The target was the N-terminal RCK domain of the calcium-gated potassium channel MthK: SRHVVICGWSESTLECLRELRGSEVFVLAEDENVRKKVLRSGANFVHGDPTRVSDLEKANVRGARAVIVDLESDSETIHCILGIRKIDESVRIIAEAERYENIEQLRMAGADQVIS

The starting binder was an antibody Fv: VH: EVQLLESGGGLVQPGGSLRLSCAASGFTLEDYTMSWVRQAPGKGLEWVSSIDDELGLTYYADSVKGRFTISRDNSKNTLYLQMNSLRAEDTAVYYCARIDEDDETDTPALDVWGQGTTVTVSS VL: QAVLTQPASLSASPGASASLTCTLRSGISVGYKNIYWYQQKPGSPPQYLLRYLSDSDKQQGSGVPSRFSGSKDASANAGILLISGLQSEDEADYYCMIWLVLEIVFGGGTKLTVL

Predicted complex (target, then binder):
């Protein structure tokens, strides 16, 4: 089956991974210190900035089954979504909003589903 | 100094239950992700279950899900595997193993193993 | 299809080299996976040998001789354990392992005989 890309890492990422058993998962994160946690989860680690198109390409977002965006700020999340849409117009994007009032903005940027 | 010692194995009938224990010494068990790995006679290694060091989340191989429960008692520095609805295919040596948490190595390998305890499921 | 496939047995002479393969099933690319290797001697639990992702990202287990090394064959989608300068004590079962999402998978093991 097709792979999943997760942009970012948080405590909730492990619960997200429970729904992704059976899939290859790539985690794109800037913080090298989370590498061991990612590898321990069974996901593949890609070091990079999720707001940079070149790093999103390195993380293989094109043709992914889904890209999950879980970044520290809604501004970063918006930039990430826009970058993904520059690479792949149709890939499913699931994003987490940090502030309720930004949900519509994330959808306008290109997210197919926004979780609060 | 770092050691794992399994116990609780034995002979049990199909459909029965057993509780395995793994006593850890030389380290604090709750600081590590811990796993059970089994080996049927003459066969290879099969991962059974793990319990995560951060959130205590539990994971199971499909072959044991719903029948086995991994847990730990941090006050006793002991890992457990509760095995219910046992089947002949569960017959194996069961090993307790520790996932390496050394930040300097940055490698999640099974670095410490116990010597195993034998479970035989037979009519 | 098994997730990891290893040949059941391999023989080699003392002083020679042995290459033990661990082939990943279609849909899992060896290029992204750390391949972990374990040695098991009769009557003993397994012991961690090494992990290999790339030449710049690998780790030798504590006390494991440098004649044990890892590599990959991308065209075969396989991890490789190379044992050089074979000694009689290297006769053992060897298992590869990978992490999948929230699970650990072992290969079926290779029995190495040193003749």
């Amino acid at each position: 089956s097709r792979h999943v890309v997760i942009c970012g890492w948080s405590e909730s990422t492990l619960e997200c991974l429970r729904e992704l058993r059976g899939s290859e998962v790539f985690v794109l994160a800037e913080d090298e210190n989370v590498r061991k946690k990612v590898l321990r989860s069974g996901a593949n680690f890609v070091h990079g900035d999720p707001t940079r198109v070149s790093d999103l390409e390195k993380a293989n977002v094109r043709g992914a089954r889904a890209v999950i965006v879980d970044l520290e700020s809604d501004s970063e999340t918006i930039h990430c979504i826009l970058g993904i849409r520059k690479i792949d117009e149709s890939v499913r994007i699931i994003a987490e909003a940090e502030r309720y009032e930004n949900i519509e903005q994330l959808r306008m940027a290109g997210a197919d589903q926004v979780i609060s | 100094e770092v050691q794992l010692l399994e116990s609780g194995g034995g002979l049990v009938q199909p459909g029965g239950s057993l509780r395995l224990s793994c006593a850890a010494s030389g380290f604090t068990l709750e600081d590590y992700t811990m796993s059970w790995v089994r080996q049927a006679p003459g066969k290879g290694l099969e991962w059974v279950s793990s319990i995560d060091d951060e959130l205590g989340l539990t994971y199971y191989a499909d072959s044991v899900k719903g029948r086995f429960t991994i847990s730990r008692d941090n006050s006793k520095n002991t890992l457990y595997l509760q095995m219910n609805s046992l089947r002949a295919e569960d017959t194996a040596v069961y090993y307790c193993a520790r996932i390496d948490e050394d930040d300097e190595t940055d490698t999640p390998a099974l670095d410490v193993w116990g010597q195993g305890t034998t479970v035989t499921v037979s009519s | 299809q098994a997730v990891l496939t290893q040949p059941a047995s391999l023989s080699a002479s003392p002083g020679a080299s042995a290459s033990l393969t661990c082939t990943l099933r279609s849909g899992i690319s060896v290029g992204y996976k750390n391949i972990y290797w374990y040695q098991q001697k009769p009557g003993s639990p397994p012991q961690y040998l090494l992990r290999y992702l790339s030449d710049s990202d690998k780790q030798q287990g504590s006390g494991v001789p440098s004649r044990f090394s890892g590599s990959k064959d991308a065209s075969a989608n396989a991890g490789i354990l190379l044992i050089s300068g074979l000694q009689s004590e290297d006769e053992a079962d060897y298992y590869c392992m990978i992490w999948l999402v929230l699970e650990i998978v072992f290969g079926g093991g290779t029995k190495l005989t040193v003749l």

The site combined basic side chains (Arg18, Arg21, Arg35, Lys36, Lys37, Arg40), hydrophobic ones (Leu14, Leu17, Val25, Phe26, Leu39) and the acidic Glu24. Below, binder residues carry VH or VL and are numbered sequentially along each chain, while target residues have no prefix.

Each step modified the best design so far, called the reference. All structures and binding effects were computed rather than measured.

With VH L57I and VL E103G, the first step, the predicted hold on the target loosened sharply. VH Leu57 had rested against Leu14, and VL Glu103 had formed a salt bridge with Arg21. The variant could not be placed reliably, so its contacts offered no explanation.

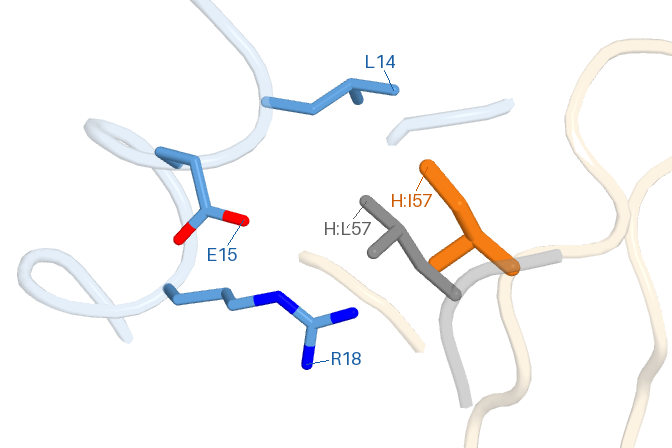
VH L57I beside Leu14, Glu15 and Arg18, with the old side chain gray, the new one orange and target residues blue. Dashes in these pictures mark polar contacts in a single prediction; the description keeps to bonds found in a majority of the models.

Applied to the starting binder, VL I28R and Y32L were predicted to be probably detrimental. VL Ile28 had leaned on Glu24, whereas arginine hydrogen-bonded to the Gly22 backbone but approached Arg2, a possible source of repulsion. VL Leu32 kept the tyrosine's contact with Phe26 but lost Asn44, and the binder shifted.

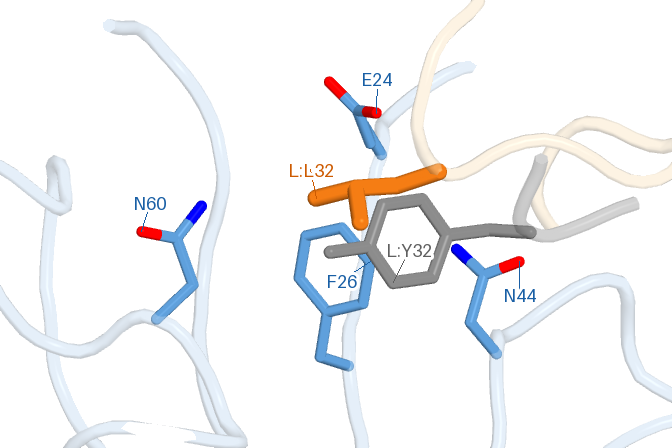
VL Y32L with Glu24, Phe26, Asn44 and Asn60.

Assessed with VH D100E and A109P, the modelled binder performed like the reference. VH Asp100 had only grazed Lys36, and neither new residue made lasting contact. The starting design remained the reference.

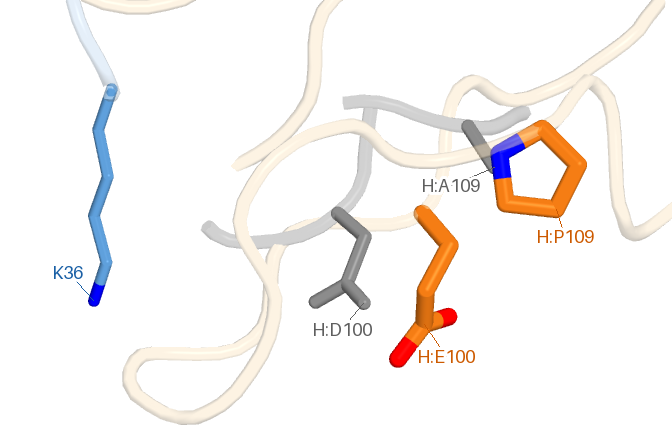
VH D100E and A109P, shown with Lys36.

With VH T33I and L57I, the predicted hold tightened, and both were kept. VH Ile33 packed against Arg40, which threonine had hardly reached, while VH Ile57 retained Leu14 and added Arg18. Arginine has a hydrocarbon stem beneath its charged tip, which plausibly suited both isoleucines. VH Asp52 and Glu54 also replaced VH Asp53 as salt-bridge partners of Arg40.

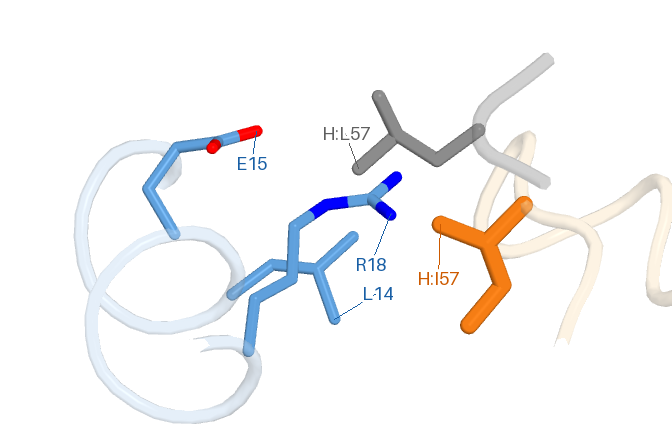
VH L57I among Leu14, Glu15 and Arg18.

Applied to this new reference, VH E101V with VL W99F and E103G was predicted to be neutral, and was set aside. Valine exchanged salt bridges with Lys36 and Arg40 for packing against Arg40, while VH Asp102 picked up an Arg40 bridge, perhaps compensating. VL Phe99 drew back from Gly42, and VL Glu103 had little contact left to lose.

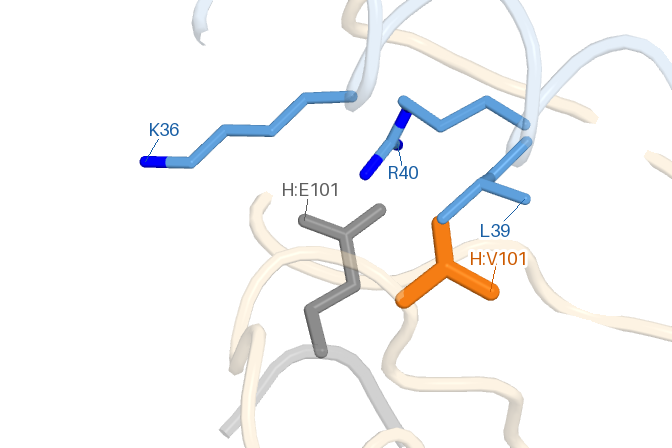
VH E101V with Lys36, Leu39 and Arg40.

Carrying VH D100E and D106G plus VL W99F, the modelled binder outperformed the reference and replaced it. The substituted residues hardly explained why. VH Glu100 had no stable partner, VH Gly106 skimmed Leu39 much as aspartate had, and VL Phe99 touched Gly42 less than tryptophan. Elsewhere, VL Lys33 gained a hydrogen bond to the Gly42 backbone, suggesting an indirect effect.

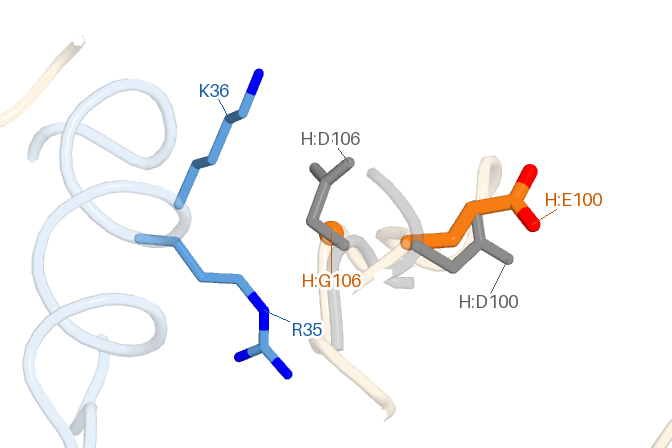
VH D106G and D100E, shown with Arg35 and Lys36.

With VH I33T and I57E, the computed hold loosened. VH Glu57 stayed against Leu14 and formed a salt bridge with Arg18, but VH Thr33 lost the packing on Arg40, and the bridge from VH Asp52 went too. The losses around Arg40 may have outweighed the new charge pair.

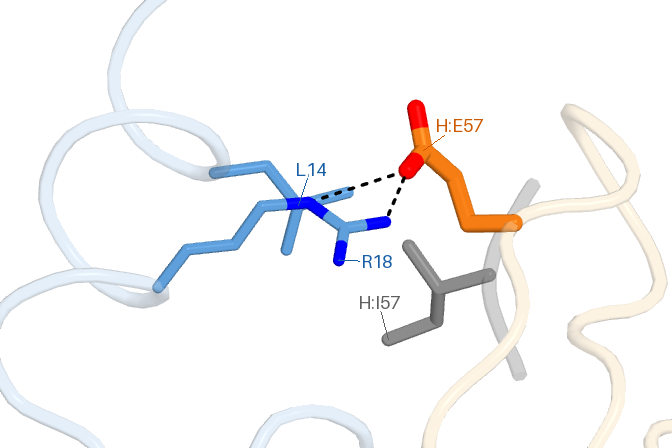
VH I57E beside Leu14 and Arg18.

Applied together, VH T107V and VL E103D were predicted to be slightly beneficial, and both were carried forward. VH Val107 remained at the fringe near Leu39. VL Glu103 had merely brushed Arg21 and Gly22, whereas aspartate formed a salt bridge with the former and packed against the latter. The shorter acid may have fitted that spacing better, although some backbone hydrogen bonds disappeared elsewhere.

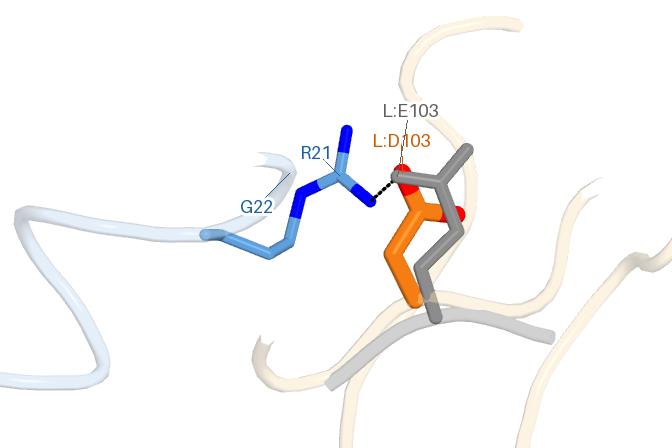
VL E103D with Arg21 and Gly22.

Assessed with VH L55Y plus VL Y32S and V101M, the binder fell far below the reference in predicted binding. VH Leu55 had nestled among Leu14, Lys37, Arg40 and Ser41. Tyrosine, perhaps too bulky for that space, only grazed Glu11. VL Ser32 traded aromatic packing on Phe26 for a hydrogen bond to Asn44. VL Met101 kept valine's hydrophobic neighbours, but its backbone bonded to Ser41 instead of Gly22 and Ser23.

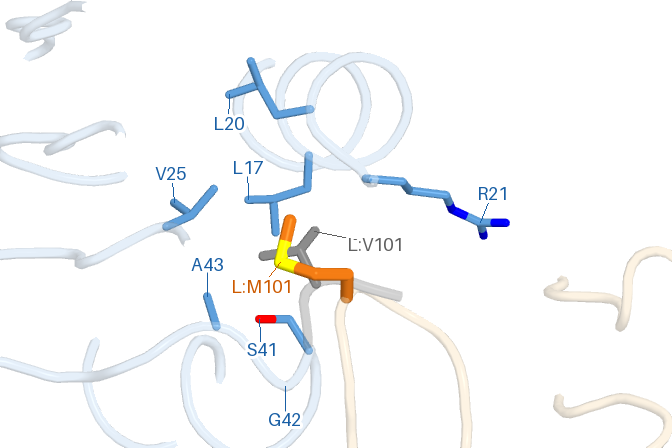
VL V101M among Leu17, Leu20, Arg21, Val25, Ser41 and Ala43.

With VH E54D and L55D, the predicted grip weakened. VH Glu54 had formed salt bridges with Lys36 and Arg40, and VH Leu55 had filled the adjoining niche, but neither aspartate held on to the target. Even on this basic surface, negative charge apparently could not replace reach and nonpolar bulk.

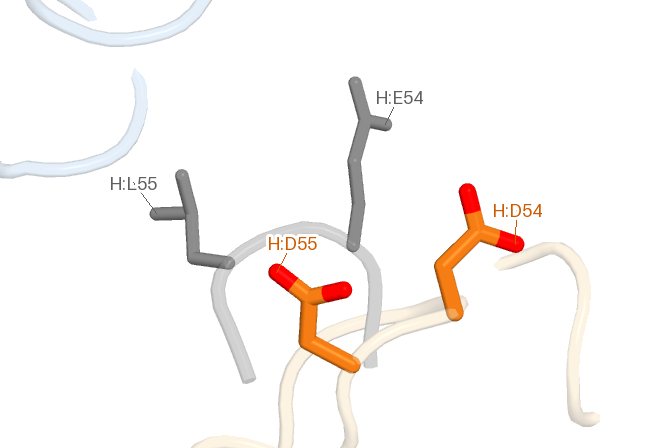
VH L55D and E54D, with the old binder overlaid on the new pose and no target residue near enough to draw.

In the next step, VH Y32H and D53E were predicted to benefit binding, and they joined the reference. Histidine only brushed Arg40, as tyrosine had, and neither acid at VH position 53 had a steady partner. Local contacts thus left the gain unexplained, though VL Lys33 now packed against Glu24 and formed a salt bridge with it.

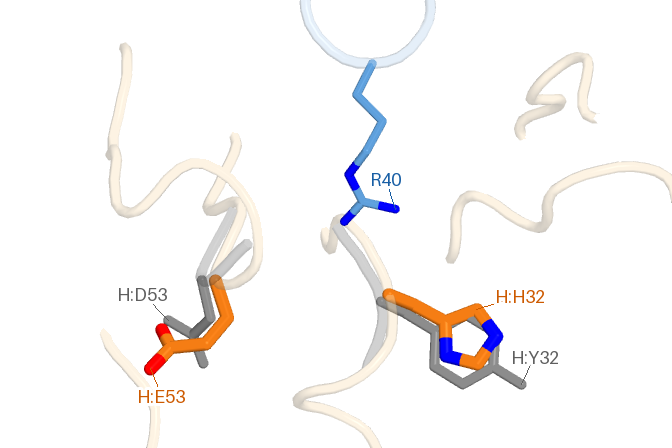
VH Y32H and D53E, shown with Arg40.

Given VH T105W and VL F99L, the modelled binder underperformed the reference. Tryptophan simply preserved threonine's backbone hydrogen bond to Arg35, and leucine, like phenylalanine, made only glancing contact near Gly42. VL Lys33 lost its pairing with Glu24, a possible cause of the decline.

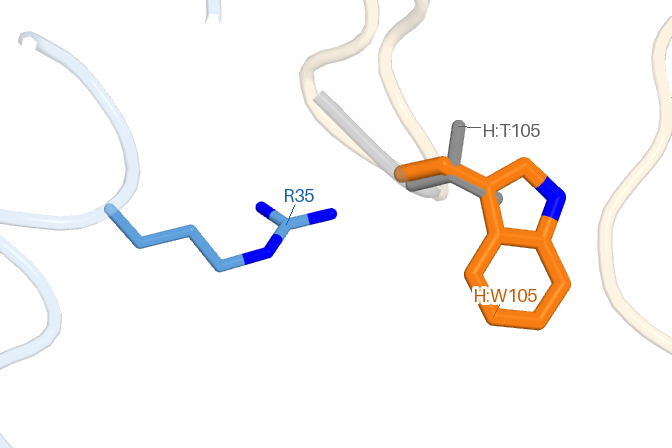
VH T105W beside Arg35.

With VH E101V and VL L102F, the predicted hold was essentially unchanged, and the reference stood. Valine again swapped salt bridges for packing on Arg40. VL Phe102 kept leucine's contacts with Arg18, Arg21 and Ser41, including the backbone hydrogen bond to Ser41, and also reached Leu17 without an evident net benefit.

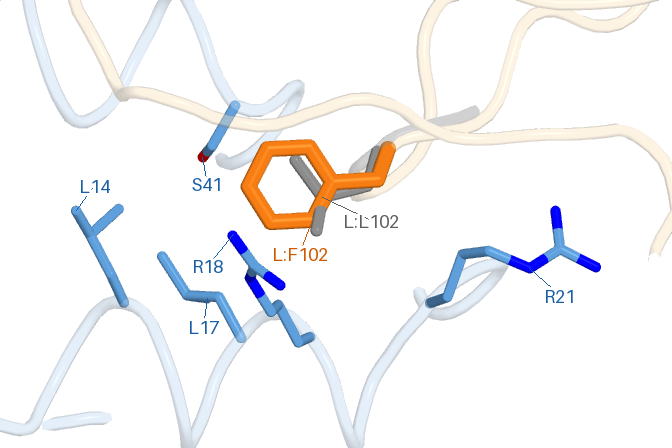
VL L102F among Leu14, Leu17, Arg18, Arg21 and Ser41.

Applied to the same reference, VH I33E and VL K33Q were predicted to be strongly detrimental. The first put a charge where isoleucine had packed against Arg40, and the second removed the positive charge that had paired with Glu24. Either could have mattered, but no trustworthy binding geometry emerged to show what replaced those contacts.

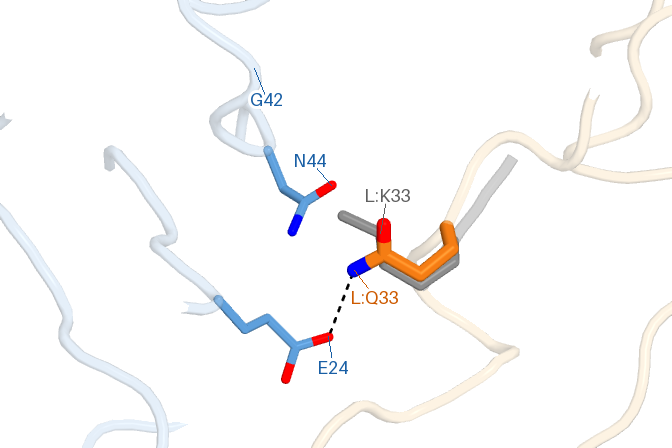
VL K33Q with Glu24, Gly42 and Asn44.

Assessed with VH I57Q plus VL V101W and D103Q, the binder trailed the reference in predicted binding. VL Val101 had sat among Leu17, Leu20, Val25 and Ala43. Tryptophan, probably too large, left that cluster and lay against Arg21 and Gly22 as the binder shifted. VH Gln57 gave up the packing on Leu14 and Arg18, and VL Gln103 lost the Arg21 salt bridge.

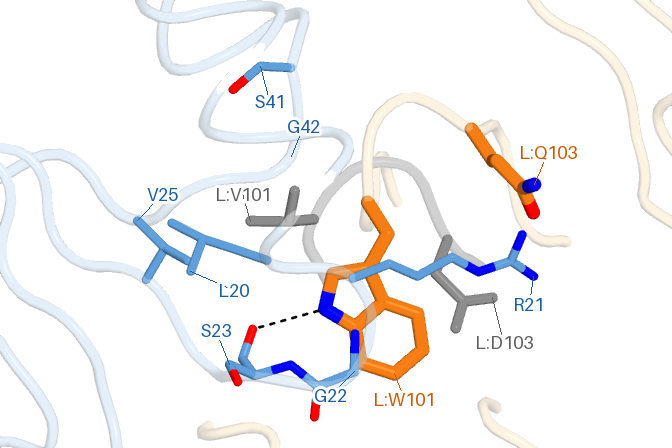
VL V101W and D103Q with Leu20, Arg21, Gly22, Ser23 and Val25.

With VH H32Y and A109T plus VL L102F, the computed hold stayed about the same, and none was adopted. VH position 32 still only skimmed Arg40, and VH position 109 stayed out of contact. VL Phe102 again added Leu17, while VH Leu55 and Ile57 lost some packing, possibly offsetting it.

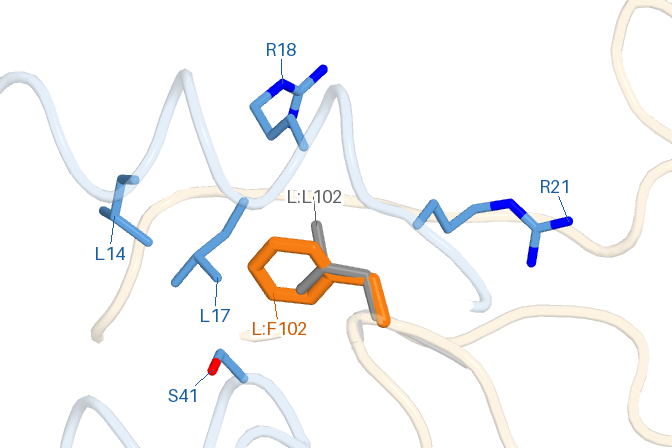
VL L102F beside Leu14, Leu17, Arg18, Arg21 and Ser41.

The best design overall was the one from step eleven, predicted to bind far better than the start through a confidently modelled interface. It carried VH Y32H, T33I, D53E, L57I, D100E, D106G and T107V, together with VL W99F and E103D.

Its sequence was: VH: EVQLLESGGGLVQPGGSLRLSCAASGFTLEDHIMSWVRQAPGKGLEWVSSIDEELGITYYADSVKGRFTISRDNSKNTLYLQMNSLRAEDTAVYYCARIEEDDETGVPALDVWGQGTTVTVSS VL: QAVLTQPASLSASPGASASLTCTLRSGISVGYKNIYWYQQKPGSPPQYLLRYLSDSDKQQGSGVPSRFSGSKDASANAGILLISGLQSEDEADYYCMIFLVLDIVFGGGTKLTVL

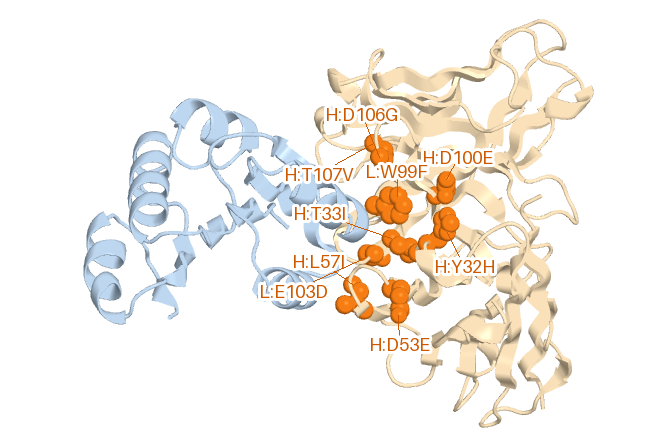
The whole final complex, with the target pale blue, the binder pale orange and side chains that differ from the start as orange spheres.

Against this target, the predictions favored medium-sized aliphatic side chains flanked by well-placed charges. VH Ile33 lay against Arg40, VH Leu55 and Ile57 covered Leu14 and its surroundings, and VL Val101 occupied the cluster around Leu17 and Val25. VL Tyr32 supplied a ring for Phe26, while VL position 102 kept its backbone bond to Ser41 as either leucine or phenylalanine. Acids at VH positions 52 and 101 met Arg40, although the latter tolerated valine. VL Asp103 met Arg21, and VL Lys33 offered a positive charge to Glu24.

The predictions disfavored designs that enlarged VH Leu55 or VL Val101, made VH positions 33, 55 or 57 polar, or neutralized VL Lys33. Because substitutions always came in groups, these preferences remained inferences. Together they pointed to a binder that packs against the target's arginines as well as pairing with their charges, and that does not give up a snug hydrophobic contact for another acid.